The target is a DUF1905 domain-containing protein from an unclassified Cryobacterium.

Target sequence: MPRFTTNLLQNGNNVGIVIPDAVVAELGGGDAVEVTIVRDDEPREVEVPPTLALALAEDSDATAAWNRLSYSRRKEYARAIADAKGDDTRARRVGKTIADLRGVS

Starting antibody Fv, numbered sequentially along each chain: VH: EVQLQQSGVELVRAGSSVKMSCKASGYTVTFLGMNWVKQRPGQGLEWIGYNFGLLDFTTYNEKFKGKTTLTVDKSSNTAYMQLRSLTSEDSAVYFCAREFERKPETDEDYWGQGTTLTVSS VL: DIQMTQIPSSLSASLGDRVSISCRASQDVKYDLNWYQQKPDGTIKLLIYFGDYLASGVPSRFSGSGSGTDYSLTISNLEQEDIATYFCQQDDDSPATFGGGTKLEIK

Computed backbone of the complex, before any changes:
């Protein structure tokens, strides 16, 4: 069963979707199909903790590395910083995150 | 090549203050955190505190709060540690150590050579 | 503060031996445990980070293991250059804390 994500398109009074060529090839032409459409509510953005955001704003190399991270890696760093019990530990975890990011290039 | 060059041996009187330096080369000192570590003769290592110059953030081991001030000077690319109200308990070797990168391909570690402080009565 | 208990405090072994050093934390440090080597001239370098990752340039005869509160450093095929004092350190929670050290001597 093929599954894909796409955007709703407006064309005058009509609304539609474009089915990827690979999905069309898998299904075959000419047959009736049942289509299930659901809103894709899965988050793709990670809320950047404030102290990390400040550090990234001052360090373009680290920001570039941050933006190249996978969603799961960004989430791990953000969770570790957010879960710190005190400000001292949080700042240390931000410092470690920046060091890791500068090492990725 | 990254290097941390610490200031030389210090012999100072009890009750006075001293300011030690840790000059970085090969990178900009404010972009990575700097740790400071104390080692008394024949004893283990104690973490003193941490300065992250980019955010002007400093945190101290509570044991050393009030005794120490950690600063960084971007123009000279040098980190500093000041110790005040010196006693014989402050006689030790003091190290600066840069935050290491925790990636397998870039996990380089940089420690200064240490500054020996002797406090005389 | 997280207390780090390191045993033994000193160790005497022969060239070629396999030795292990134990480090116990007073609470889970989530693998954020490092091992350092201090040579007799006082210089310090990182050996193992995050529990079991070998630092760059460190011989593979050094290895780390453990989890939670209990970690170990193992040195296989002991060599003369391994004469040093070894320290564990947690950096999971501030302040960072070190074990008391293990002084290794070769007979």
């Amino acid at each position: 069963m093929p599954r894909f994500t796409t955007n709703l398109l407006q064309n005058g009074n009509n609304v539609g979707i474009v089915i990827p060529d690979a999905v069309v090839a898998e299904l075959g032409g000419g047959d009736a199909v049942e289509v299930t459409i659901v809103r894709d509510d899965e988050p793709r953005e990670v809320e950047v903790p404030p102290t990390l955001a400040l550090a990234l704003a001052e360090d373009s190399d680290a920001t570039a590395a941050w933006n190249r991270l996978s969603y799961s890696r960004r989430k791990e760093y953000a969770r570790a910083i957010a879960d710190a019990k005190g400000d001292d530990t949080r700042a240390r975890r931000v410092g470690k995150t920046i060091a890791d990011l500068r090492g990725v290039s | 090549e990254v290097q941390l060059q610490q200031s030389g041996v210090e012999l100072v009187r009890a009750g006075s203050s001293v300011k030690m330096s840790c000059k970085a080369s090969g990178y900009t000192v404010t972009f990575l955190g700097m740790n400071w570590v104390k080692q008394r003769p024949g004893q283990g290592l104690e973490w003193i505190g941490y300065n992250f110059g980019l955010l002007d953030f400093t945190t101290y081991n509570e044991k050393f709060k009030g005794k120490t001030t950690l600063t960084v000077d971007k123009s000279s690319n040098t980190a500093y540690m000041q110790l005040r109200s010196l006693t014989s308990e402050d006689s030790a070797v003091y190290f600066c150590a840069r935050e290491f990168e925790r990636k397998p391909e870039t996990d380089e570690d940089y420690w200064g050579q240490g500054t020996t402080l002797t406090v005389s009565s | 503060d997280i207390q780090m208990t390191q045993i033994p405090s000193s160790l005497s072994a022969s060239l070629g031996d396999r030795v292990s050093i134990s480090c116990r934390a007073s609470q889970d440090v989530k693998y954020d445990l490092n091992w350092y080597q201090q040579k007799p001239d006082g210089t310090i370098k990182l050996l193992i980070y995050f529990g079991d990752y070998l630092a760059s340039g460190v011989p593979s005869r050094f290895s780390g293991s453990g989890s939670g509160t209990d970690y170990s450093l193992t040195i296989s095929n002991l060599e003369q250059e391994d004469i040093a004092t070894y320290f564990c350190q947690q950096d999971d929670d501030s302040p960072a804390t070190f074990g008391g050290g293990t002084k290794l001597e070769i007979k």

All structures and binding changes here are computed predictions, not measurements.

## Design 1

Consider heavy-chain tyrosine 50 to lysine, leucine 54 to threonine and arginine 102 to leucine, with light-chain aspartate 93 to threonine. Do they raise, lower or preserve binding relative to the starting baseline?

Prediction: They lower it sharply. In the baseline, heavy-chain Tyr50 rests against target Arg92, heavy-chain Leu54 meets target Ala55 and Glu58, and light-chain Asp93 hydrogen-bonds to target Thr89. The mutant cannot be placed reliably. The new lysine may repel target Arg92, but no mutation can be blamed alone.

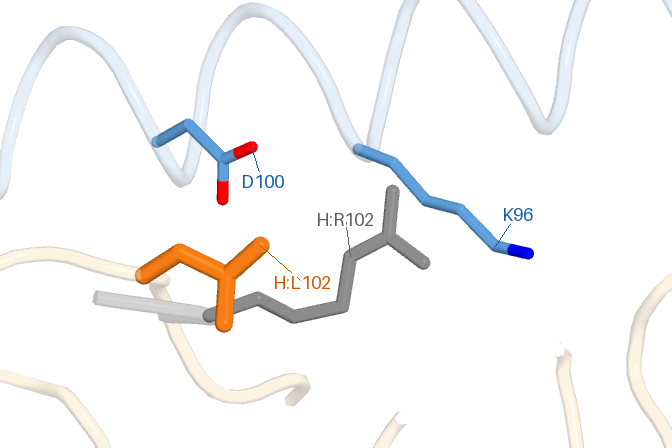
Heavy-chain arginine 102 (gray) to leucine (orange), overlaid on the baseline pose with target Lys96 and Asp100 (blue). Here and below, any dashes link polar atoms that lie close in one sampled model; a bond that most other predictions lack is treated as absent in the text.

## Design 2

Is the combination of heavy-chain tyrosine 50 to phenylalanine, phenylalanine 52 to glycine, leucine 55 to valine and glutamate 101 to arginine an upgrade?

Prediction: No, a large downgrade. Heavy-chain Phe52 normally covers target Gly95 and Ile98, while heavy-chain Leu55 touches target Leu54 and Ala55. Shrinking both side chains plausibly hollows out a hydrophobic patch, although the new arrangement is uncertain and the other mutations may contribute.

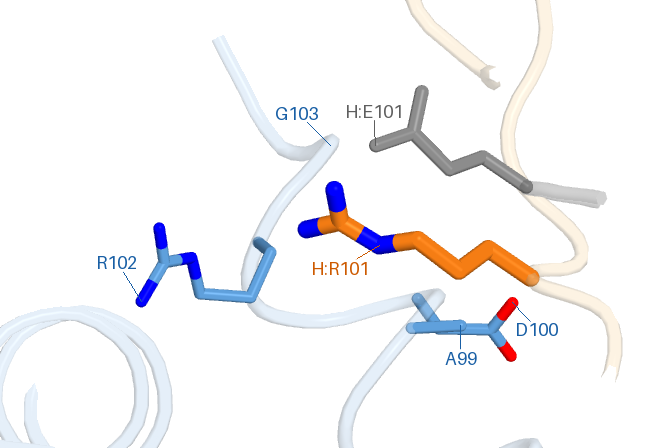
Heavy-chain glutamate 101 to arginine, with target Ala99, Asp100, Arg102 and Gly103.

## Design 3

Does heavy-chain phenylalanine 52 to methionine compromise binding relative to the baseline?

Prediction: Yes, it compromises it. Methionine is still hydrophobic, but it replaces a flat ring with a flexible chain, and no dependable pose emerges. Target Gly95 has no side chain, so a ring may be better suited to lying against the helix there, beside target Ile98.

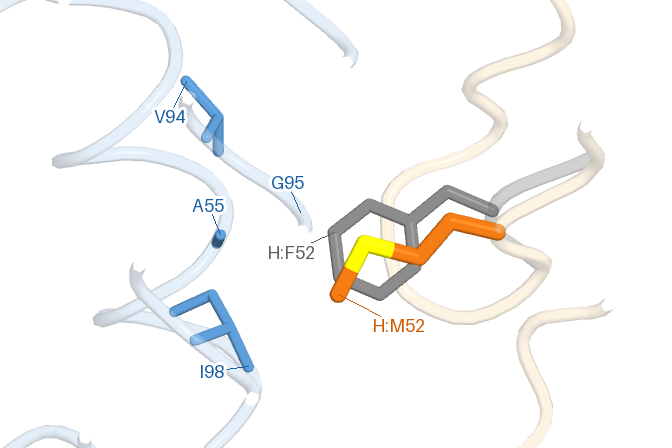
Heavy-chain phenylalanine 52 to methionine, with target Ala55, Val94, Gly95 and Ile98.

## Design 4

Do heavy-chain glutamate 99 to valine and threonine 106 to glycine, with light-chain aspartate 32 to glutamate and serine 94 to threonine, weaken or strengthen the binder's grip?

Prediction: They weaken it greatly. Valine cannot keep the salt bridge from heavy-chain Glu99 to target Arg92, and glycine lacks the hydroxyl that links heavy-chain Thr106 to the backbone of target Gly103. The light-chain mutations, beside target Lys96 and Thr89, are chemically milder. With the new contacts unknown, the effects cannot be separated.

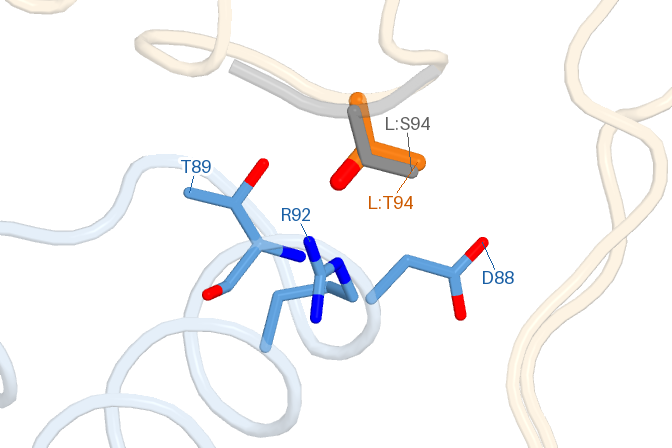
Light-chain serine 94 to threonine, with target Asp88, Thr89 and Arg92.

## Design 5

Are heavy-chain phenylalanine 31 to glutamate, phenylalanine 57 to methionine and lysine 103 to glutamate, with light-chain aspartate 32 to tryptophan, harmful or helpful?

Prediction: Very harmful, apparently. The heavy chain loses rings that lie against target Arg102 and Ala91, and bulky, neutral tryptophan cannot replace the salt bridge from light-chain Asp32 to target Lys96. Any of these losses could matter, but the modelled complex is too uncertain to say which.

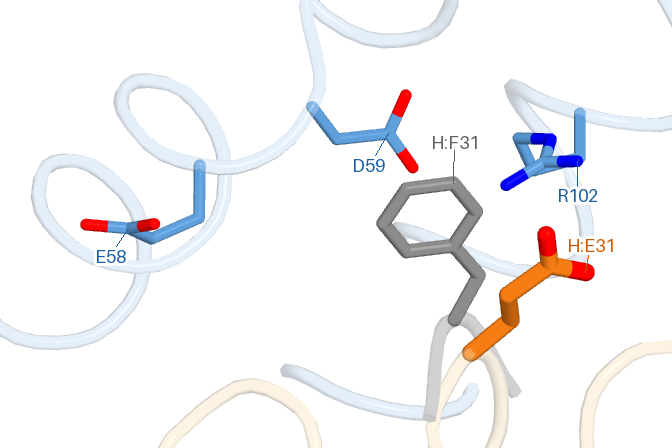
Heavy-chain phenylalanine 31 to glutamate, with target Glu58, Asp59 and Arg102.

## Design 6

Consider heavy-chain arginine 102 to lysine, with light-chain aspartate 92 to tyrosine, aspartate 93 to asparagine and serine 94 to asparagine. Does binding rise, fall or hold?

Prediction: It falls. In the baseline, light-chain Asp92 forms a salt bridge with target Arg93, and the next two residues hydrogen-bond to target Thr89. Removing two negative charges may reduce attraction to this basic stretch of helix, though there is no trustworthy pose to confirm it.

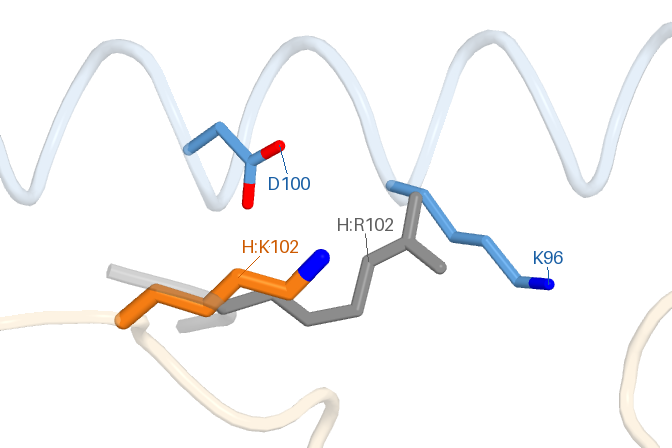
Heavy-chain arginine 102 to lysine, with target Lys96 and Asp100.

## Design 7

Is light-chain aspartate 93 to leucine an upgrade?

Prediction: No, a steep downgrade. The aspartate hydrogen-bonds to target Thr89, which a leucine side chain cannot do. The mutant's placement is unresolved, but this lone mutation suggests that the polar contact, the negative charge or both are important.

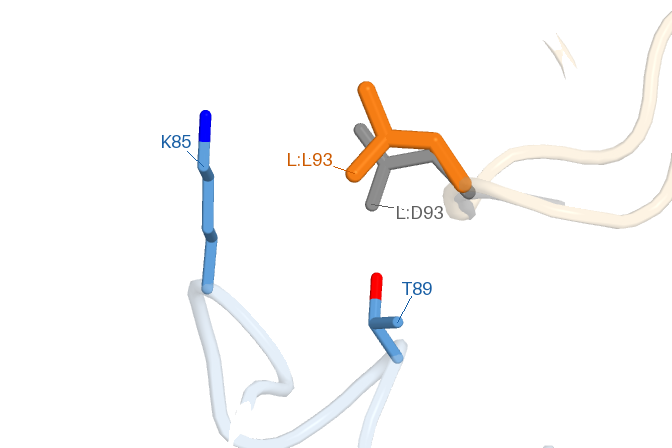
Light-chain aspartate 93 to leucine, with target Lys85 and Thr89.

## Design 8

Does heavy-chain leucine 55 to lysine compromise binding?

Prediction: Yes, severely. The original leucine sits against nonpolar target Leu54 and Ala55. Lysine's contacts cannot be assigned, but bringing its charge into that patch would probably mean shedding water with little in return.

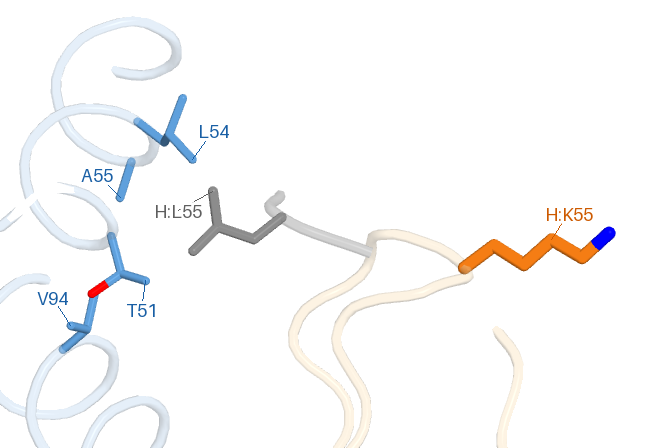
Heavy-chain leucine 55 to lysine, with target Thr51, Leu54, Ala55 and Val94.

## Design 9

Does light-chain serine 94 to proline weaken or strengthen the grip?

Prediction: It weakens it greatly. The serine touches target Asp88 and hydrogen-bonds through its backbone to target Thr89. Proline has no backbone amide hydrogen and restricts a loop's shape. Either could disrupt that bond, although no convincing structure is available to show it.

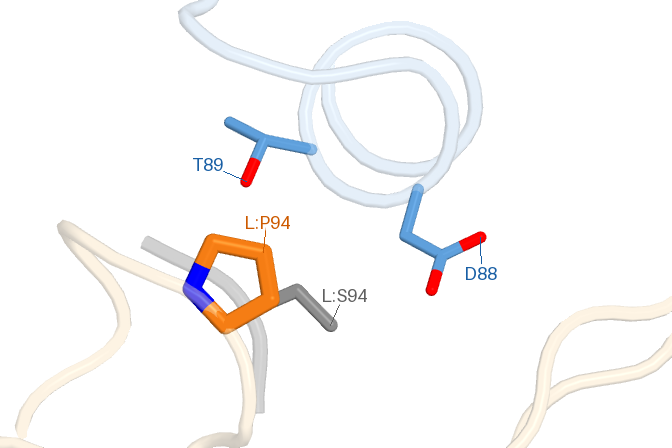
Light-chain serine 94 to proline, with target Asp88 and Thr89.

## Design 10

Are heavy-chain tyrosine 50 to aspartate, threonine 59 to tyrosine and glutamate 99 to threonine, with light-chain aspartate 32 to serine, harmful or helpful?

Prediction: Very harmful, apparently. All three original heavy-chain residues contact target Arg92, and light-chain Asp32 pairs with target Lys96. The new aspartate might seem a good partner for arginine, but it apparently cannot make up for the altered packing and the removed salt bridges. Where this mutant would sit is unclear.

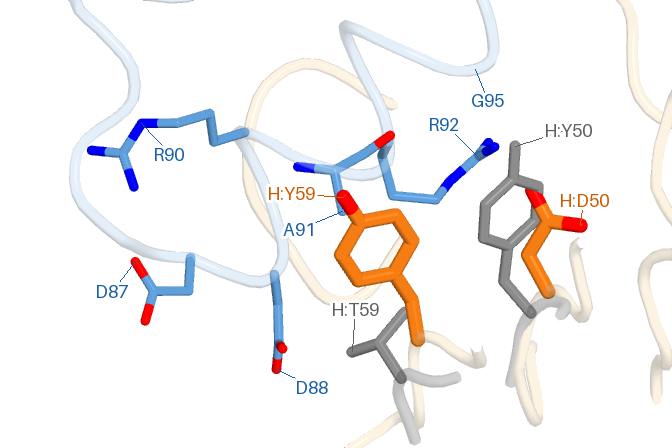
Heavy-chain threonine 59 to tyrosine and tyrosine 50 to aspartate, with target residues including Asp88, Ala91 and Arg92.

## Design 11

Consider heavy-chain phenylalanine 52 to isoleucine. Does it raise, lower or preserve binding?

Prediction: It lowers it sharply. Isoleucine branches close to the backbone and offers no flat face to target Gly95 and Ile98. Like methionine, it yields no reliable pose, suggesting that this position needs the ring's shape as well as its hydrophobicity.

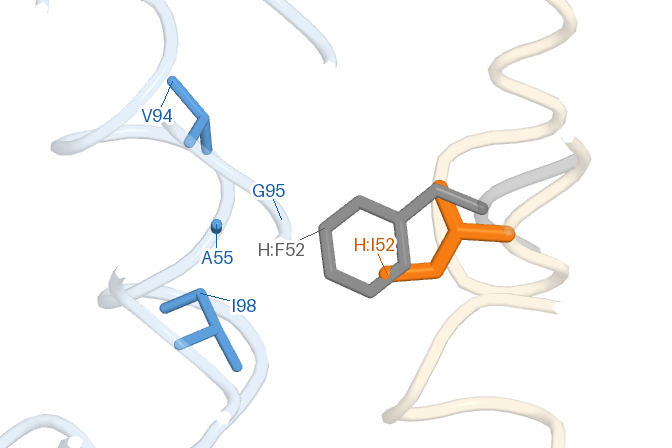
Heavy-chain phenylalanine 52 to isoleucine, with target Ala55, Val94, Gly95 and Ile98.

## Design 12

Is heavy-chain glutamate 101 to glutamine an upgrade?

Prediction: Yes, a large upgrade, and it replaces the starting design as the baseline. Glutamate touches target Gly103, whereas glutamine rests on target Ala99. The side chains are similar in size, so removing a negative charge near target Asp100 may be what helps.

Elsewhere, heavy-chain Lys103 takes over from Thr106 in packing against target Gly103. Heavy-chain Leu32 loses contact with target Arg102, and heavy-chain Thr59 loses its hydrogen bond to target Asp88. The contacts alone do not explain so large a gain.

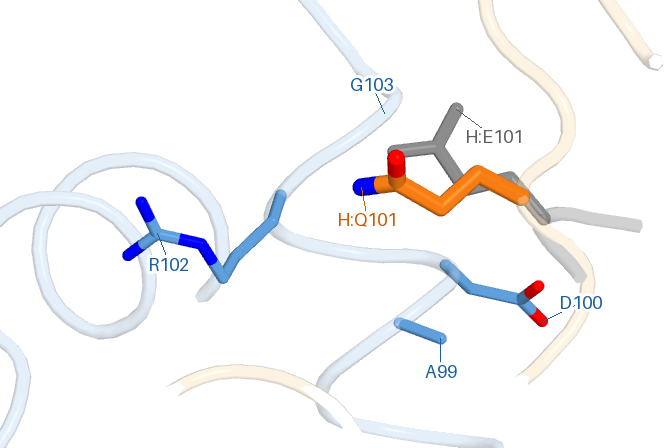
Heavy-chain glutamate 101 to glutamine, with target Ala99, Asp100, Arg102 and Gly103.

## Design 13

Do heavy-chain tyrosine 50 to histidine, leucine 54 to glutamine, glutamate 99 to aspartate and lysine 103 to phenylalanine compromise binding relative to the new baseline?

Prediction: Yes, severely. The antibody adopts a different pose. Heavy-chain positions 50 and 99 leave target Arg92 for Arg73, where the aspartate forms a salt bridge, and the histidine also hydrogen-bonds to target Glu76. Heavy-chain position 54 moves from target Glu58 to Lys96, and position 103 from target Gly103 to Arg68. Plausible individual contacts need not add up to a better interface.

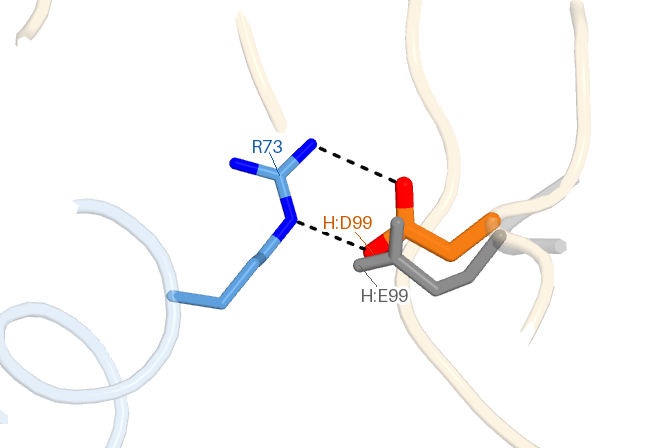
Heavy-chain glutamate 99 to aspartate, with target Arg73.

## Design 14

Do heavy-chain tyrosine 50 to phenylalanine, phenylalanine 57 to leucine, glutamate 99 to aspartate and lysine 103 to tyrosine weaken or strengthen the grip?

Prediction: They weaken it greatly. Aspartate keeps the charge but may fall short of target Arg92, and leucine offers less surface than the ring that meets target Thr51 and Ala91. Both explanations are tentative, since the mutations come together and the pose is unsettled.

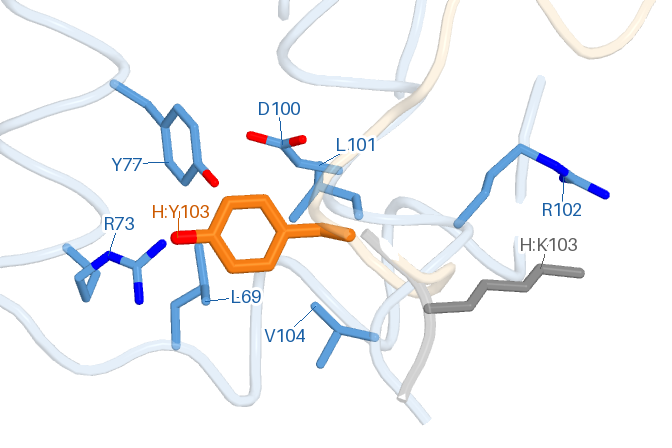
Heavy-chain lysine 103 to tyrosine, with target residues including Arg73, Tyr77, Asp100 and Val104.

## Design 15

Is light-chain serine 94 to threonine, on its own, harmful or helpful?

Prediction: Neither, apparently, so the baseline keeps serine. Threonine preserves the backbone hydrogen bond to target Thr89 and adds hydrogen bonds to target Thr89 and Arg92. Heavy-chain Trp47 gains contact with target Arg92, and heavy-chain Phe57 and Thr59 add contacts with target Asp88. However, heavy-chain Glu99 loses its salt bridge to target Arg92 and its contact with target Ala99, which may cancel the gains.

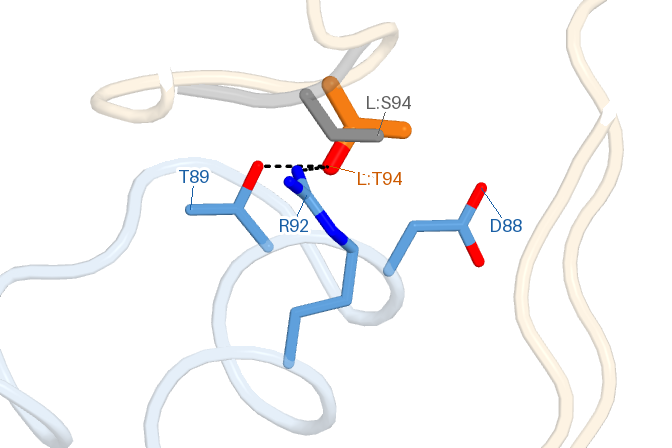
Light-chain serine 94 to threonine, with target Asp88, Thr89 and Arg92.

## Design 16

Consider heavy-chain leucine 32 to phenylalanine, phenylalanine 100 to leucine, glutamine 101 to threonine and aspartate 109 to threonine. Do they raise, lower or preserve binding?

Prediction: They raise it, and all four enter the baseline. Heavy-chain Phe32 reaches target Arg102 as well as Ala99, which the leucine already touches. Heavy-chain Thr101 replaces glutamine's packing with a hydrogen bond to the backbone of target Ala99. Heavy-chain position 100 only grazes the target before and after, and position 109 makes no lasting contact.

Elsewhere, heavy-chain Leu54 gains target Asp59, and heavy-chain Phe57 and Thr59 add contacts with target Asp88, while heavy-chain Lys103 leaves target Gly103. The new ring and backbone bond are plausible contributors, but neither is tested alone.

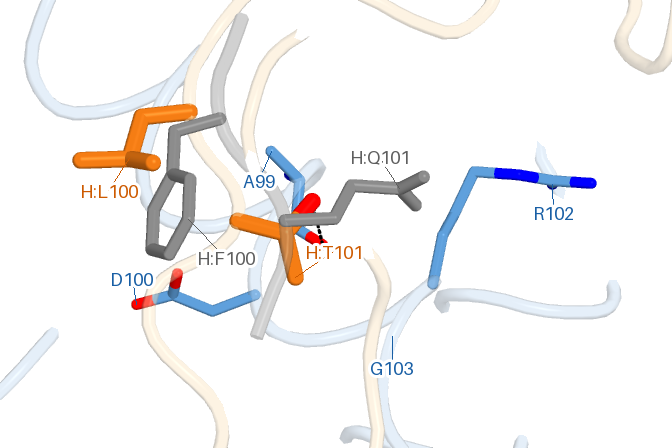
Heavy-chain glutamine 101 to threonine and phenylalanine 100 to leucine, with target Ala99, Asp100, Arg102 and Gly103.

## Design 17

Is light-chain alanine 96 to tyrosine an upgrade?

Prediction: No, a large downgrade, so alanine stays. Alanine only brushes target Arg92, whereas tyrosine presses against it, as heavy-chain Glu99 now does too. But salt bridges disappear between heavy-chain Arg102 and target Asp100, and between light-chain Asp32 and target Lys96. The added bulk may shift the interface enough to separate these pairs.

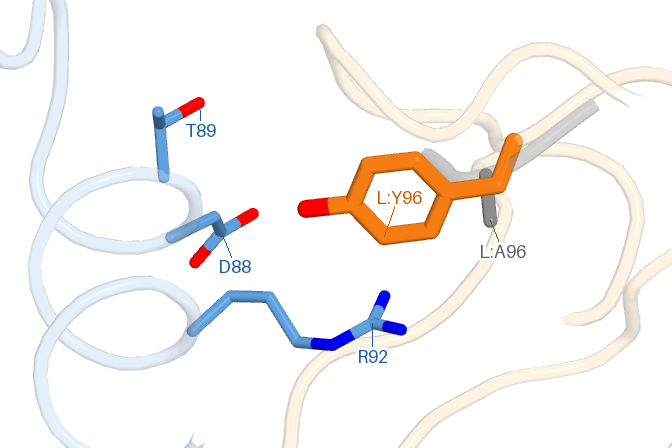
Light-chain alanine 96 to tyrosine, with target Asp88, Thr89 and Arg92.

## What the predictions favor

Design 16 is the best overall, with a confidently modelled interface and far better predicted binding than the start. Its net mutations are heavy-chain leucine 32 to phenylalanine, phenylalanine 100 to leucine, glutamate 101 to threonine and aspartate 109 to threonine.

Final sequence: VH: EVQLQQSGVELVRAGSSVKMSCKASGYTVTFFGMNWVKQRPGQGLEWIGYNFGLLDFTTYNEKFKGKTTLTVDKSSNTAYMQLRSLTSEDSAVYFCARELTRKPETDETYWGQGTTLTVSS VL: DIQMTQIPSSLSASLGDRVSISCRASQDVKYDLNWYQQKPDGTIKLLIYFGDYLASGVPSRFSGSGSGTDYSLTISNLEQEDIATYFCQQDDDSPATFGGGTKLEIK

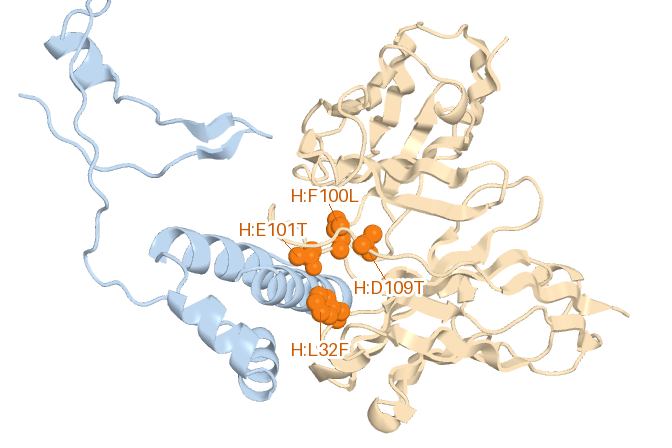
The final complex, with the target pale blue, the binder pale orange and side chains that differ from the start as orange spheres.

The predictions favor acidic partners for the target's basic helix: heavy-chain Glu99 and light-chain Asp91 for target Arg92, light-chain Asp92 for target Arg93, and light-chain Asp32 for target Lys96. Support for these pairs comes from contacts and combined mutations. Single mutations speak more directly at target Thr89, favoring aspartate at light-chain position 93 and serine or threonine at 94.

They also favor well-shaped hydrophobic side chains, especially heavy-chain Phe52 over target Gly95 and Ile98, and heavy-chain Leu55 against target Leu54 and Ala55. Heavy-chain Phe31, Phe32, Tyr50 and Phe57 extend the packing. Beside target Ala99, heavy-chain position 101 appears to prefer a neutral polar residue, with glutamine giving the only isolated gain and threonine serving in the best design.

The predictions argue against replacing the ring at heavy-chain position 52 or putting lysine at 55. In the light chain, they disfavor leucine at 93, proline at 94 and a bulky ring at 96, where extra packing comes at the cost of salt bridges.